The target is a bacterial PII-uridylyltransferase/glutamine-synthetase adenylyltransferase domain-containing protein.

Target sequence, possibly a single domain: MAQHAALTAERWSTFSFDQQILMIANEMHRAGKLTGADDGERRANAYERVLQLTDLTIRTSPRRAARRELLRWRDLAAALYVQPVGNRAEHEAAWRCLLRFTPEASRQLTA

Starting nanobody binder, numbered sequentially along the chain: DVQLVESGGGLVQAGGSLRLSCAASGFTISSYVVYWGRQAPGKGREWVSGILVSLGIIAYASSVKGRFTISRDNAKNTLYLQMNNLKPEDTALYYCARRPGKDINKLYWGQGTQVTVSS

In silico complex, binder last:
């Protein structure tokens, strides 16, 4: 909550779509690594940031088709966030799906 | 002293509707991720729908999307599940639960309310 106080749609839109997708994917990757007994709050915070950034990208997206696909992806991410336990397979699938949104982001799928 | 008490279950014909309630005490429902789950005979627990009011987050399992609606009444500290167009496969014990907060390994849930959908 407090960690996002300064971010606005105007500031977010100064990043390219590629940059926005990569930033969301990095947050989602970090959430996927937070699986320890003491990581619950940090994992929740990382998912909250994923969803907040995704909503900013949807709000500032000029293309209707990209916005529609991001809304579908947001539904997947929201389901992962509100579920009682993490689902590693579904998390990985959603993360890989996000990375396919741009050519630059998709290069991480071969690393 | 966290408690969750479900009500509103019963026997209903296929295509019918029910509204489940979950009265919460010991915490403020809008400050946590709260959700509905269900368990059919001979099956594991299935997450149905969850909500975090503070961030405007609502999500549904694909099997219930478009038929079920999660909501809450903050004044009554109560979570709801409106279930429409019920099918026999929706037959289950429905429970509400709160995801762990700072006590990350403690999941709170109620005893559940039975929903039986006849064909």
């Amino acid at each position: 909550m407090a960690q996002h106080a300064a971010l606005t749609a105007e500031r977010w839109s100064t990043f390219s779509f590629d940059q926005q997708i990569l930033m969301i994917a990095n947050e989602m990757h970090r959430a996927g690594k937070l699986t320890g007994a003491d990581d619950g709050e940090r994992r929740a915070n990382a998912y909250e940031r994923v969803l907040q950034l995704t909503d900013l990208t949807i709000r500032t997206s000029p293309r209707r088709a990209a916005r529609r696909e991001l809304l579908r992806w947001r539904d997947l991410a929201a389901a992962l966030y509100v579920q009682p336990v993490g689902n590693r397979a579904e998390h990985e699938a959603a993360w890989r799906c996000l990375l396919r949104f741009t050519p630059e982001a998709s290069r991480q799928l071969t690393a | 002293d966290v408690q969750l008490v479900e009500s509103g279950g019963g026997l209903v014909q296929a295509g019918g509707s029910l509204r489940l309630s979950c009265a919460a005490s010991g915490f403020t429902i809008s400050s946590y991720v709260v959700y509905w789950g269900r368990q059919a005979p001979g099956k594991g627990r299935e997450w149905v729908s969850g909500i975090l009011v503070s961030l405007g987050i609502i999500a549904y399992a694909s099997s219930v999307k478009g038929r079920f609606t999660i909501s809450r009444d903050n004044a009554k500290n109560t979570l709801y599940l409106q279930m429409n167009n019920l099918k026999p496969e929706d037959t289950a014990l429905y429970y509400c639960a709160r995801r762990p907060g700072k006590d990350i390994n403690k999941l709170y849930w109620g005893q559940g309310t039975q929903v039986t959908v006849s064909s």

All structures and binding effects described here are computed predictions, not measurements.

## Design 1: I51L and P100V

Two binder residues change together, Ile51 in the CDR2 loop and Pro100 in CDR3. Neither has contacts to describe, because the starting binder cannot be placed reliably on the target. Once both edits are made, binding is expected to increase greatly.

Neither Leu51 nor Val100 holds a consistent contact with the target. The benefit may come from loop shape, since replacing proline frees the backbone, but neither edit can be credited alone. This design becomes the baseline, the best so far, on which further edits are made.

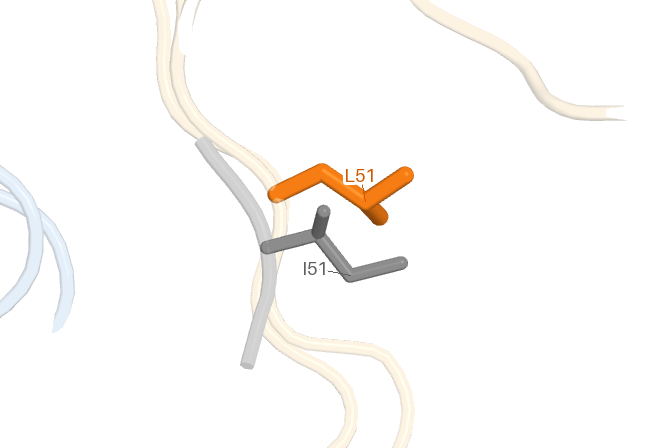
I51L, with the old side chain gray and the new one orange; target residues, otherwise blue, are too distant to appear. In every panel, a dashed line is a polar contact in that particular model; the text counts only contacts that most of the models share.

## Design 2: R99W

Arg99 in CDR3 rests against target Tyr81 and hydrogen-bonds to its backbone. Following R99W, predicted binding is reduced.

The binder no longer has a reliable placement, so there are no new contacts to read. A rigid indole probably cannot reproduce the reach and hydrogen-bond geometry of arginine. Arg99 stays.

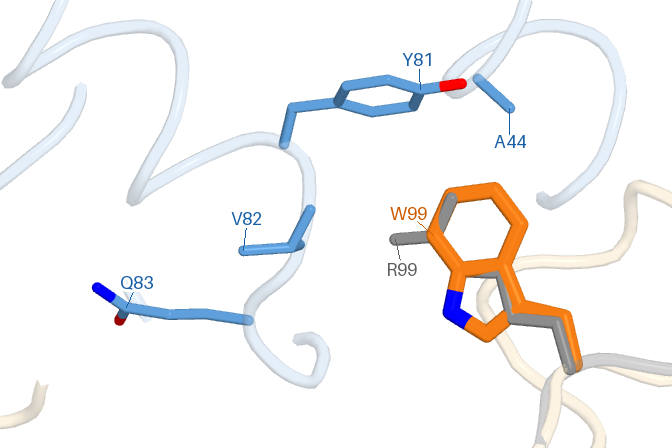
R99W with target Ala44, Tyr81, Val82 and Gln83.

## Design 3: K102R

Lys102 in CDR3 lies against target Glu41, hydrogen-bonds to Asn45 and forms a salt bridge with Glu48. Predicted affinity for K102R is essentially unaltered.

Arg102 keeps those interactions and adds a salt bridge to Glu41. Elsewhere, binder Asn105 gains a hydrogen bond to the backbone of target Gly36, while binder Arg99 loses its packing against target Tyr81. Either positive side chain seems to suit this acidic patch, and the baseline keeps lysine.

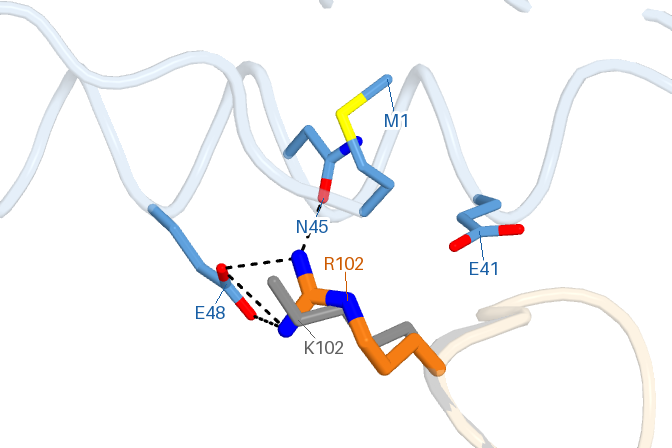
K102R with target Glu41, Asn45 and Glu48.

## Design 4: L52S

Leu52 in CDR2 sits against target Tyr81. For L52S, the affinity prediction is an improvement over the baseline.

Ser52 only grazes target Val82, but other binder residues gain contacts. Leu55 now meets Tyr81, while framework Trp47 and CDR3 Asn105 hydrogen-bond to the backbones of target Val82 and Gly36, respectively. Binder Lys102 loses its packing against target Glu41. A smaller residue at 52 may let its neighbours settle more closely onto the target. L52S is carried forward.

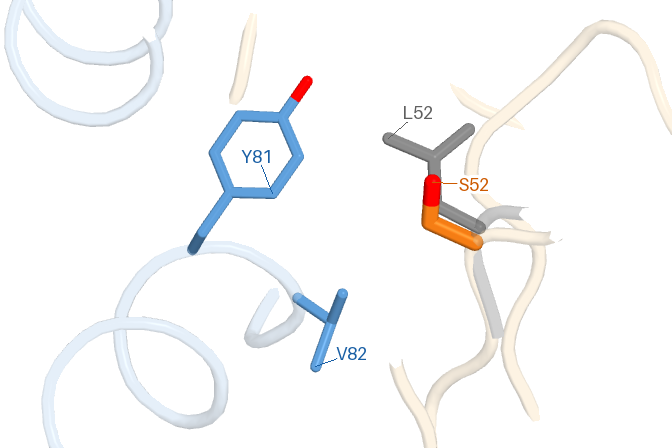
L52S with target Tyr81 and Val82.

## Design 5: R99V

In the new baseline, binder Arg99 still hydrogen-bonds to the backbone of target Tyr81. If you make R99V, predicted binding goes down.

Valine is short, has no side-chain donor and makes no lasting target contact. Binder Ile104 also loses its backbone hydrogen bond with target Gly40 and its packing against Tyr47. Contacts gained with target Ala37, Glu41 and Ala44 apparently do not compensate, and the edit is dropped.

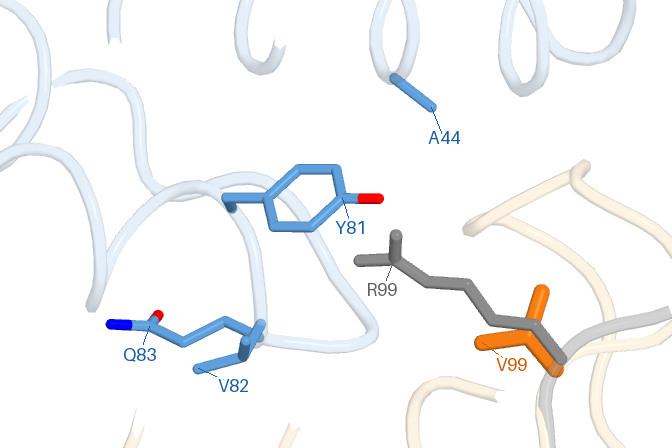
R99V with target Ala44, Tyr81, Val82 and Gln83.

## Design 6: D103L

Asp103 in CDR3 lies against Gly40, in a target helix. With D103L in place, binding is expected to decrease relative to the baseline.

Leu103 merely brushes target Glu41. Binder Tyr35 and Arg99 gain hydrogen bonds, but those from binder Trp47, Ile104 and Asn105 to the target backbone disappear. A bulkier, nonpolar side chain may sit poorly here and displace the neighbouring backbone. Asp103 is kept.

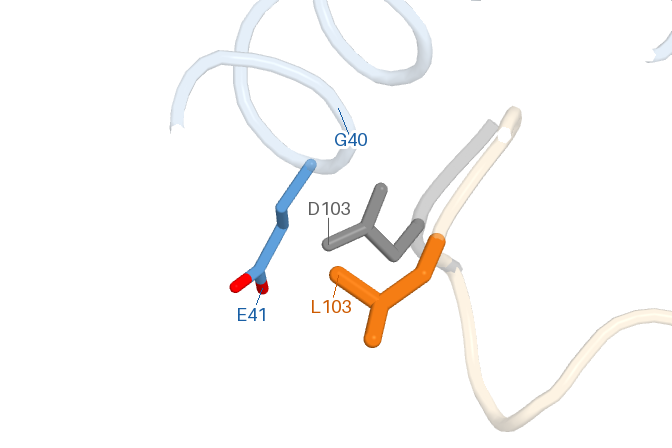
D103L with target Gly40 and Glu41.

## Design 7: L51I and D103G

Binder Leu51, in light contact with target Val82, reverts to isoleucine, while Asp103, resting on target Gly40, becomes glycine. Following these edits, modelled binding is reduced.

Ile51 has no persistent contact, and Gly103 only skims target Gly40 and Glu41. Binder Ile104 loses both its backbone hydrogen bond and its packing with Gly40, and binder Trp47 loses its bond to target Val82. Glycine may loosen the loop, though the reversion could also contribute. Neither edit is kept.

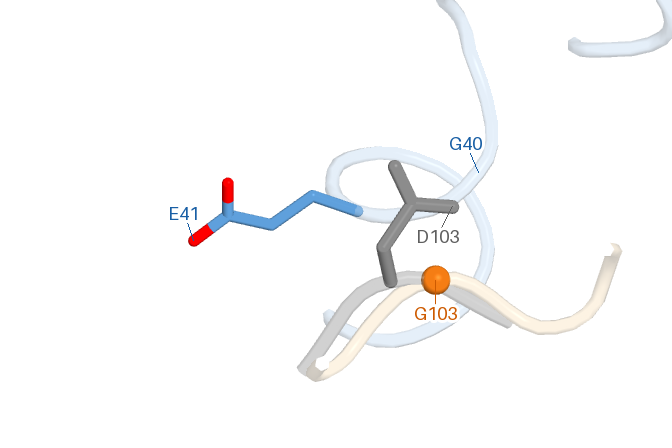
D103G with target Gly40 and Glu41.

## Design 8: I57M

Ile57 in CDR2 covers a hydrophobic patch formed by target Ala78, Tyr81 and Val82. Predicted affinity for I57M is compromised.

Met57 keeps Ala78 and Tyr81 and reaches the target's Leu51, but lets go of Val82. The hydrogen bond to the Val82 backbone passes from binder Trp47 to Tyr35. Compact, branched isoleucine probably fits this patch better than flexible methionine, and it stays.

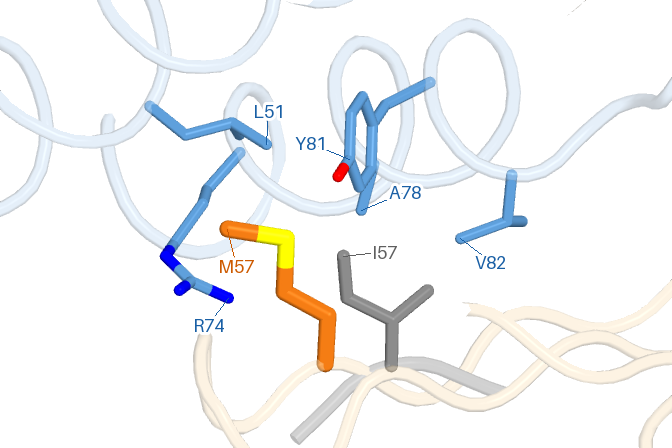
I57M with target Leu51, Arg74, Ala78, Tyr81 and Val82.

## Design 9: I104L

Ile104 in CDR3 nestles against target Gly40, Arg43 and Tyr47, with a backbone-to-backbone hydrogen bond to Gly40. For I104L, the affinity prediction is a decline from the baseline.

Leu104 retains all these contacts and adds target Ala44. Binder Asn105 gains a bond to the backbone of target Ala37, while binder Trp47 loses packing against target Val82. These changes do not clearly explain the decline, although side-chain branching may matter. Ile104 remains.

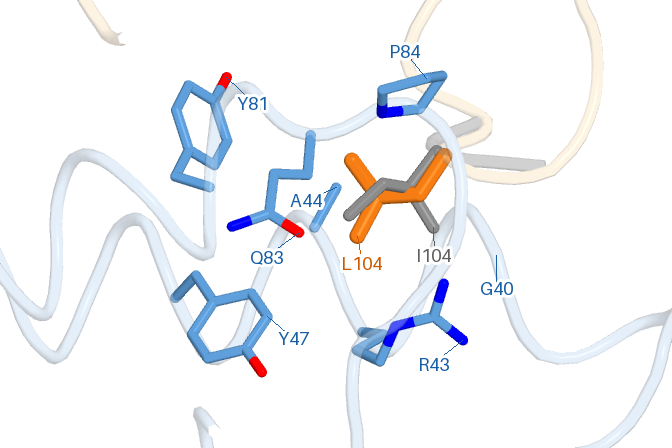
I104L with target residues including Gly40, Arg43, Ala44 and Tyr47.

## Design 10: V33L and D103Y

Val33 in CDR1 contacts target Tyr81 and Val82, and binder Asp103 contacts target Gly40. If you make V33L and D103Y together, predicted binding goes down.

Leu33 keeps both partners, whereas Tyr103 finds no stable contact. Binder Trp47 and Ile104 lose their hydrogen bonds to the target backbone. The resemblance to D103L suggests trouble at position 103, but this pair cannot separate the two effects. Both edits are dropped.

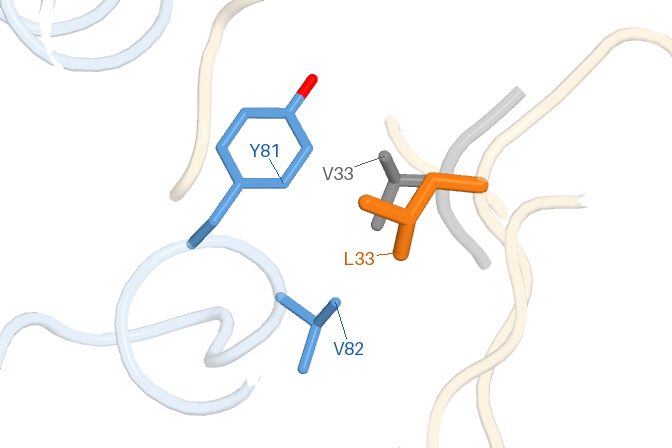
V33L with target Tyr81 and Val82.

## Design 11: R99N

Binder Arg99, hydrogen-bonded to the backbone of target Tyr81, becomes asparagine. Once R99N is made, binding is expected to decrease.

Asn99 does not engage the target consistently, and the backbone bond between binder Ile104 and target Gly40 is lost again. Asparagine can donate hydrogen bonds but is probably too short. Taken with tryptophan and valine, it suggests that this position needs a long, flexible donor, perhaps also a positive charge. Arginine stays.

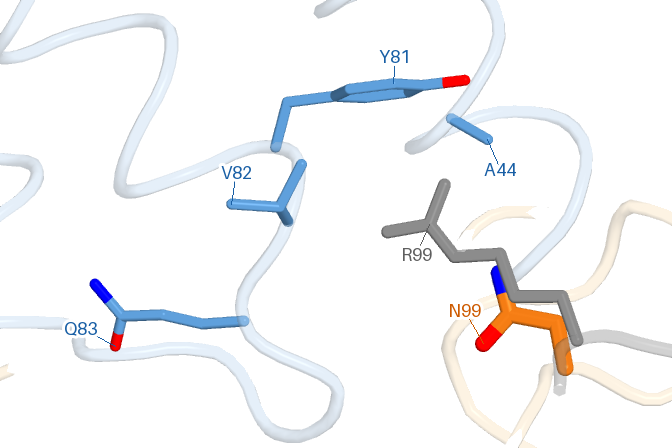
R99N with target Ala44, Tyr81, Val82 and Gln83.

## Design 12: Y35F and D103S

Tyr35 in CDR1 lies along target Val82, Gln83 and Pro84, while binder Asp103 meets target Gly40. Following Y35F and D103S, predicted binding is about the same.

Phe35 contacts only Pro84, and Ser103 still rests on Gly40. Binder Asn105 loses its bond to target Gly36. Unless the edits offset each other, neither the tyrosine hydroxyl nor the aspartate charge seems essential. The baseline is unchanged.

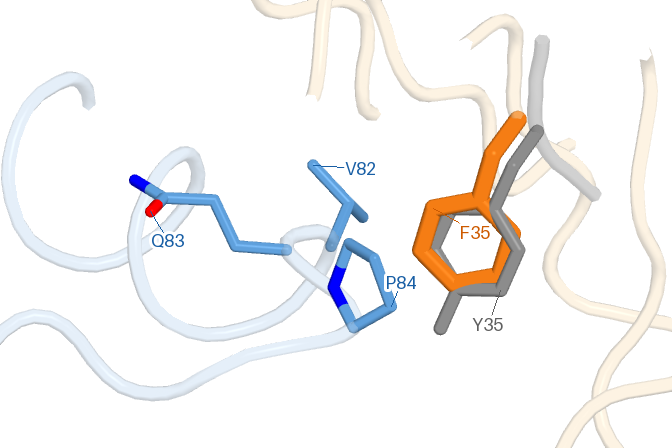
Y35F with target Val82, Gln83 and Pro84.

## Design 13: D103Y

Binder Asp103, next to target Gly40, now becomes tyrosine with no accompanying edit. Predicted affinity for D103Y is compromised.

Tyr103 lies against target Glu41 instead. Binder Ile104 loses its backbone bond with Gly40 and its packing against target Arg43, and binder Trp47 loses its bond to target Val82. Tyrosine is therefore unfavorable even without V33L, plausibly because its bulk shifts the loop. It is not adopted.

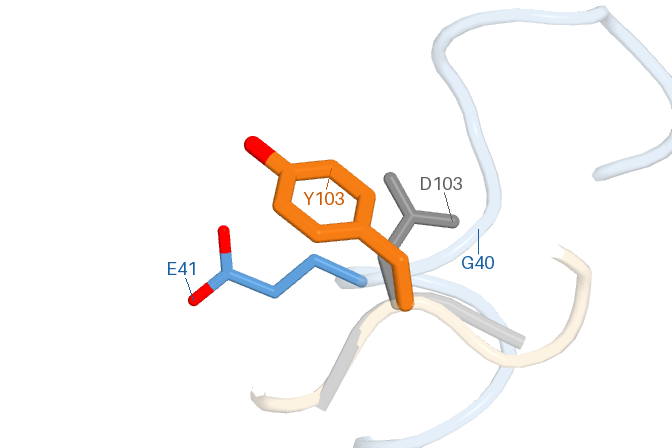
D103Y with target Gly40 and Glu41.

## Design 14: N105T

Asn105 in CDR3 hydrogen-bonds to the backbone of Gly36, in a target loop. For N105T, the affinity prediction shows no real departure from the baseline.

Thr105 makes only glancing contact with target Gly40, Arg43 and Pro84. Binder Arg99 and Ile104 gain interactions with target Tyr81, while several others go, including the bond from binder Trp47 to target Val82. The Gly36 bond appears dispensable, or its loss is offset. The baseline keeps Asn105.

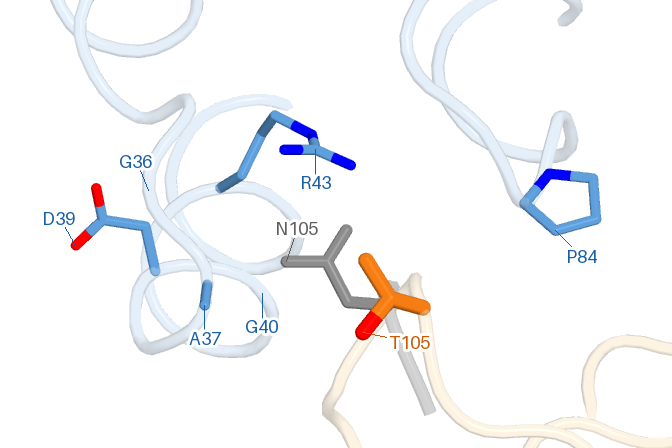
N105T with target residues including Gly36, Gly40, Arg43 and Pro84.

## Design 15: D103P

Proline replaces binder Asp103, which sits against target Gly40. If you make D103P, predicted binding stays roughly level.

Pro103 contacts both Gly40 and Glu41. Binder Trp47 and Asn105 lose their hydrogen bonds to the target backbone, but Ile104 keeps its own. That bond is lost in every unfavorable design involving position 103, which suggests that compact residues are tolerated when they preserve the local backbone shape. Asp103 stays in the baseline.

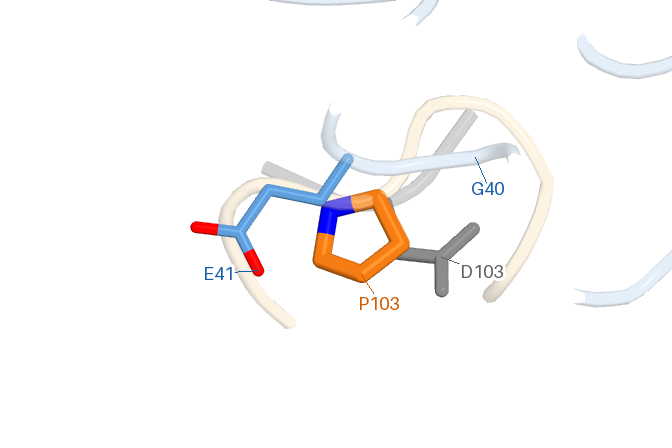
D103P with target Gly40 and Glu41.

## Design 16: L107A

Leu107 in CDR3 leans on target Pro84. With L107A in place, binding is expected to increase relative to the baseline.

Ala107 has no sustained target contact. However, binder Ile104 now reaches target Val85 and binder Lys102 regains its packing against target Glu41, while binder Tyr35 gives up target Val82 and Gln83. Trimming the side chain may give CDR3 room to seat better. L107A is kept.

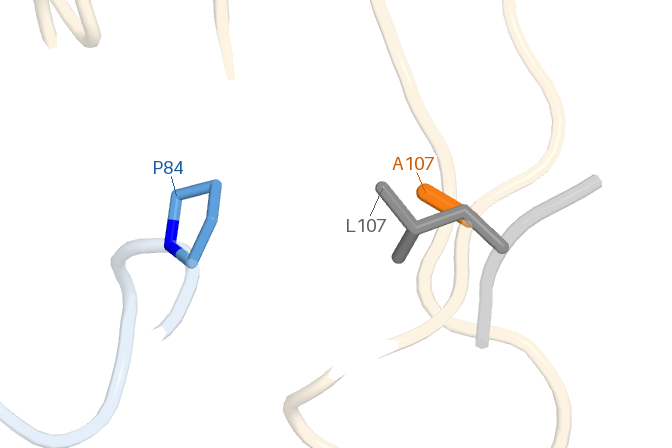
L107A with target Pro84.

## What the predictions favor

Design 16 is the best overall, carrying I51L, L52S, P100V and L107A. It is predicted to bind far better than the start, with a confidently modelled interface.

Final sequence: DVQLVESGGGLVQAGGSLRLSCAASGFTISSYVVYWGRQAPGKGREWVSGLSVSLGIIAYASSVKGRFTISRDNAKNTLYLQMNNLKPEDTALYYCARRVGKDINKAYWGQGTQVTVSS

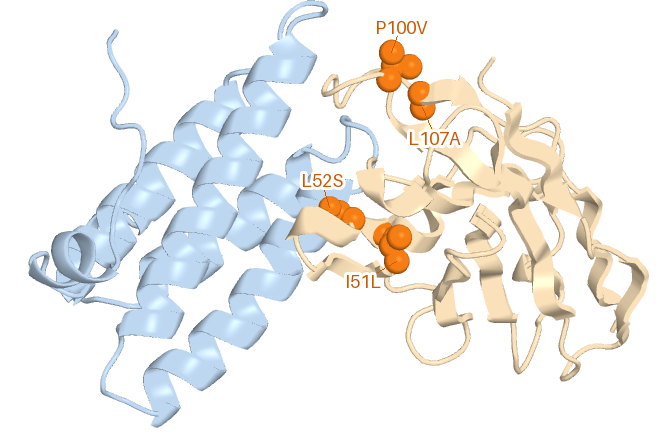
The final complex, with the target pale blue, the binder pale orange and side chains that differ from the start as orange spheres.

The predictions favor hydrophobic cover for the target surface from Ala78 to Pro84, supplied by binder Val33, Tyr35, Trp47, Leu55, Ile57 and Ala59. Isoleucine is preferred to methionine at 57, and phenylalanine appears tolerable at 35. Hydrogen bonds accompany this packing, from binder Trp47 to the target Val82 backbone, from the binder Leu55 backbone to target Arg74, and from binder Arg99 to the target Tyr81 backbone. Arginine outperforms every replacement tried at 99.

At the target helix bearing Gly40, the predictions favor isoleucine at binder position 104, with its backbone bonded to Gly40. Beside it, 103 suits a compact residue such as aspartate, proline or probably serine, and 102 accepts lysine or arginine near target Glu41. Leucine at 104 is disfavored, as are leucine, tyrosine and possibly glycine at 103.

Around these contacts, the predictions favor keeping binder Leu51 and Val100 as a pair and avoiding bulk at 52 and 107, where serine and alanine do better than leucine despite touching the target less.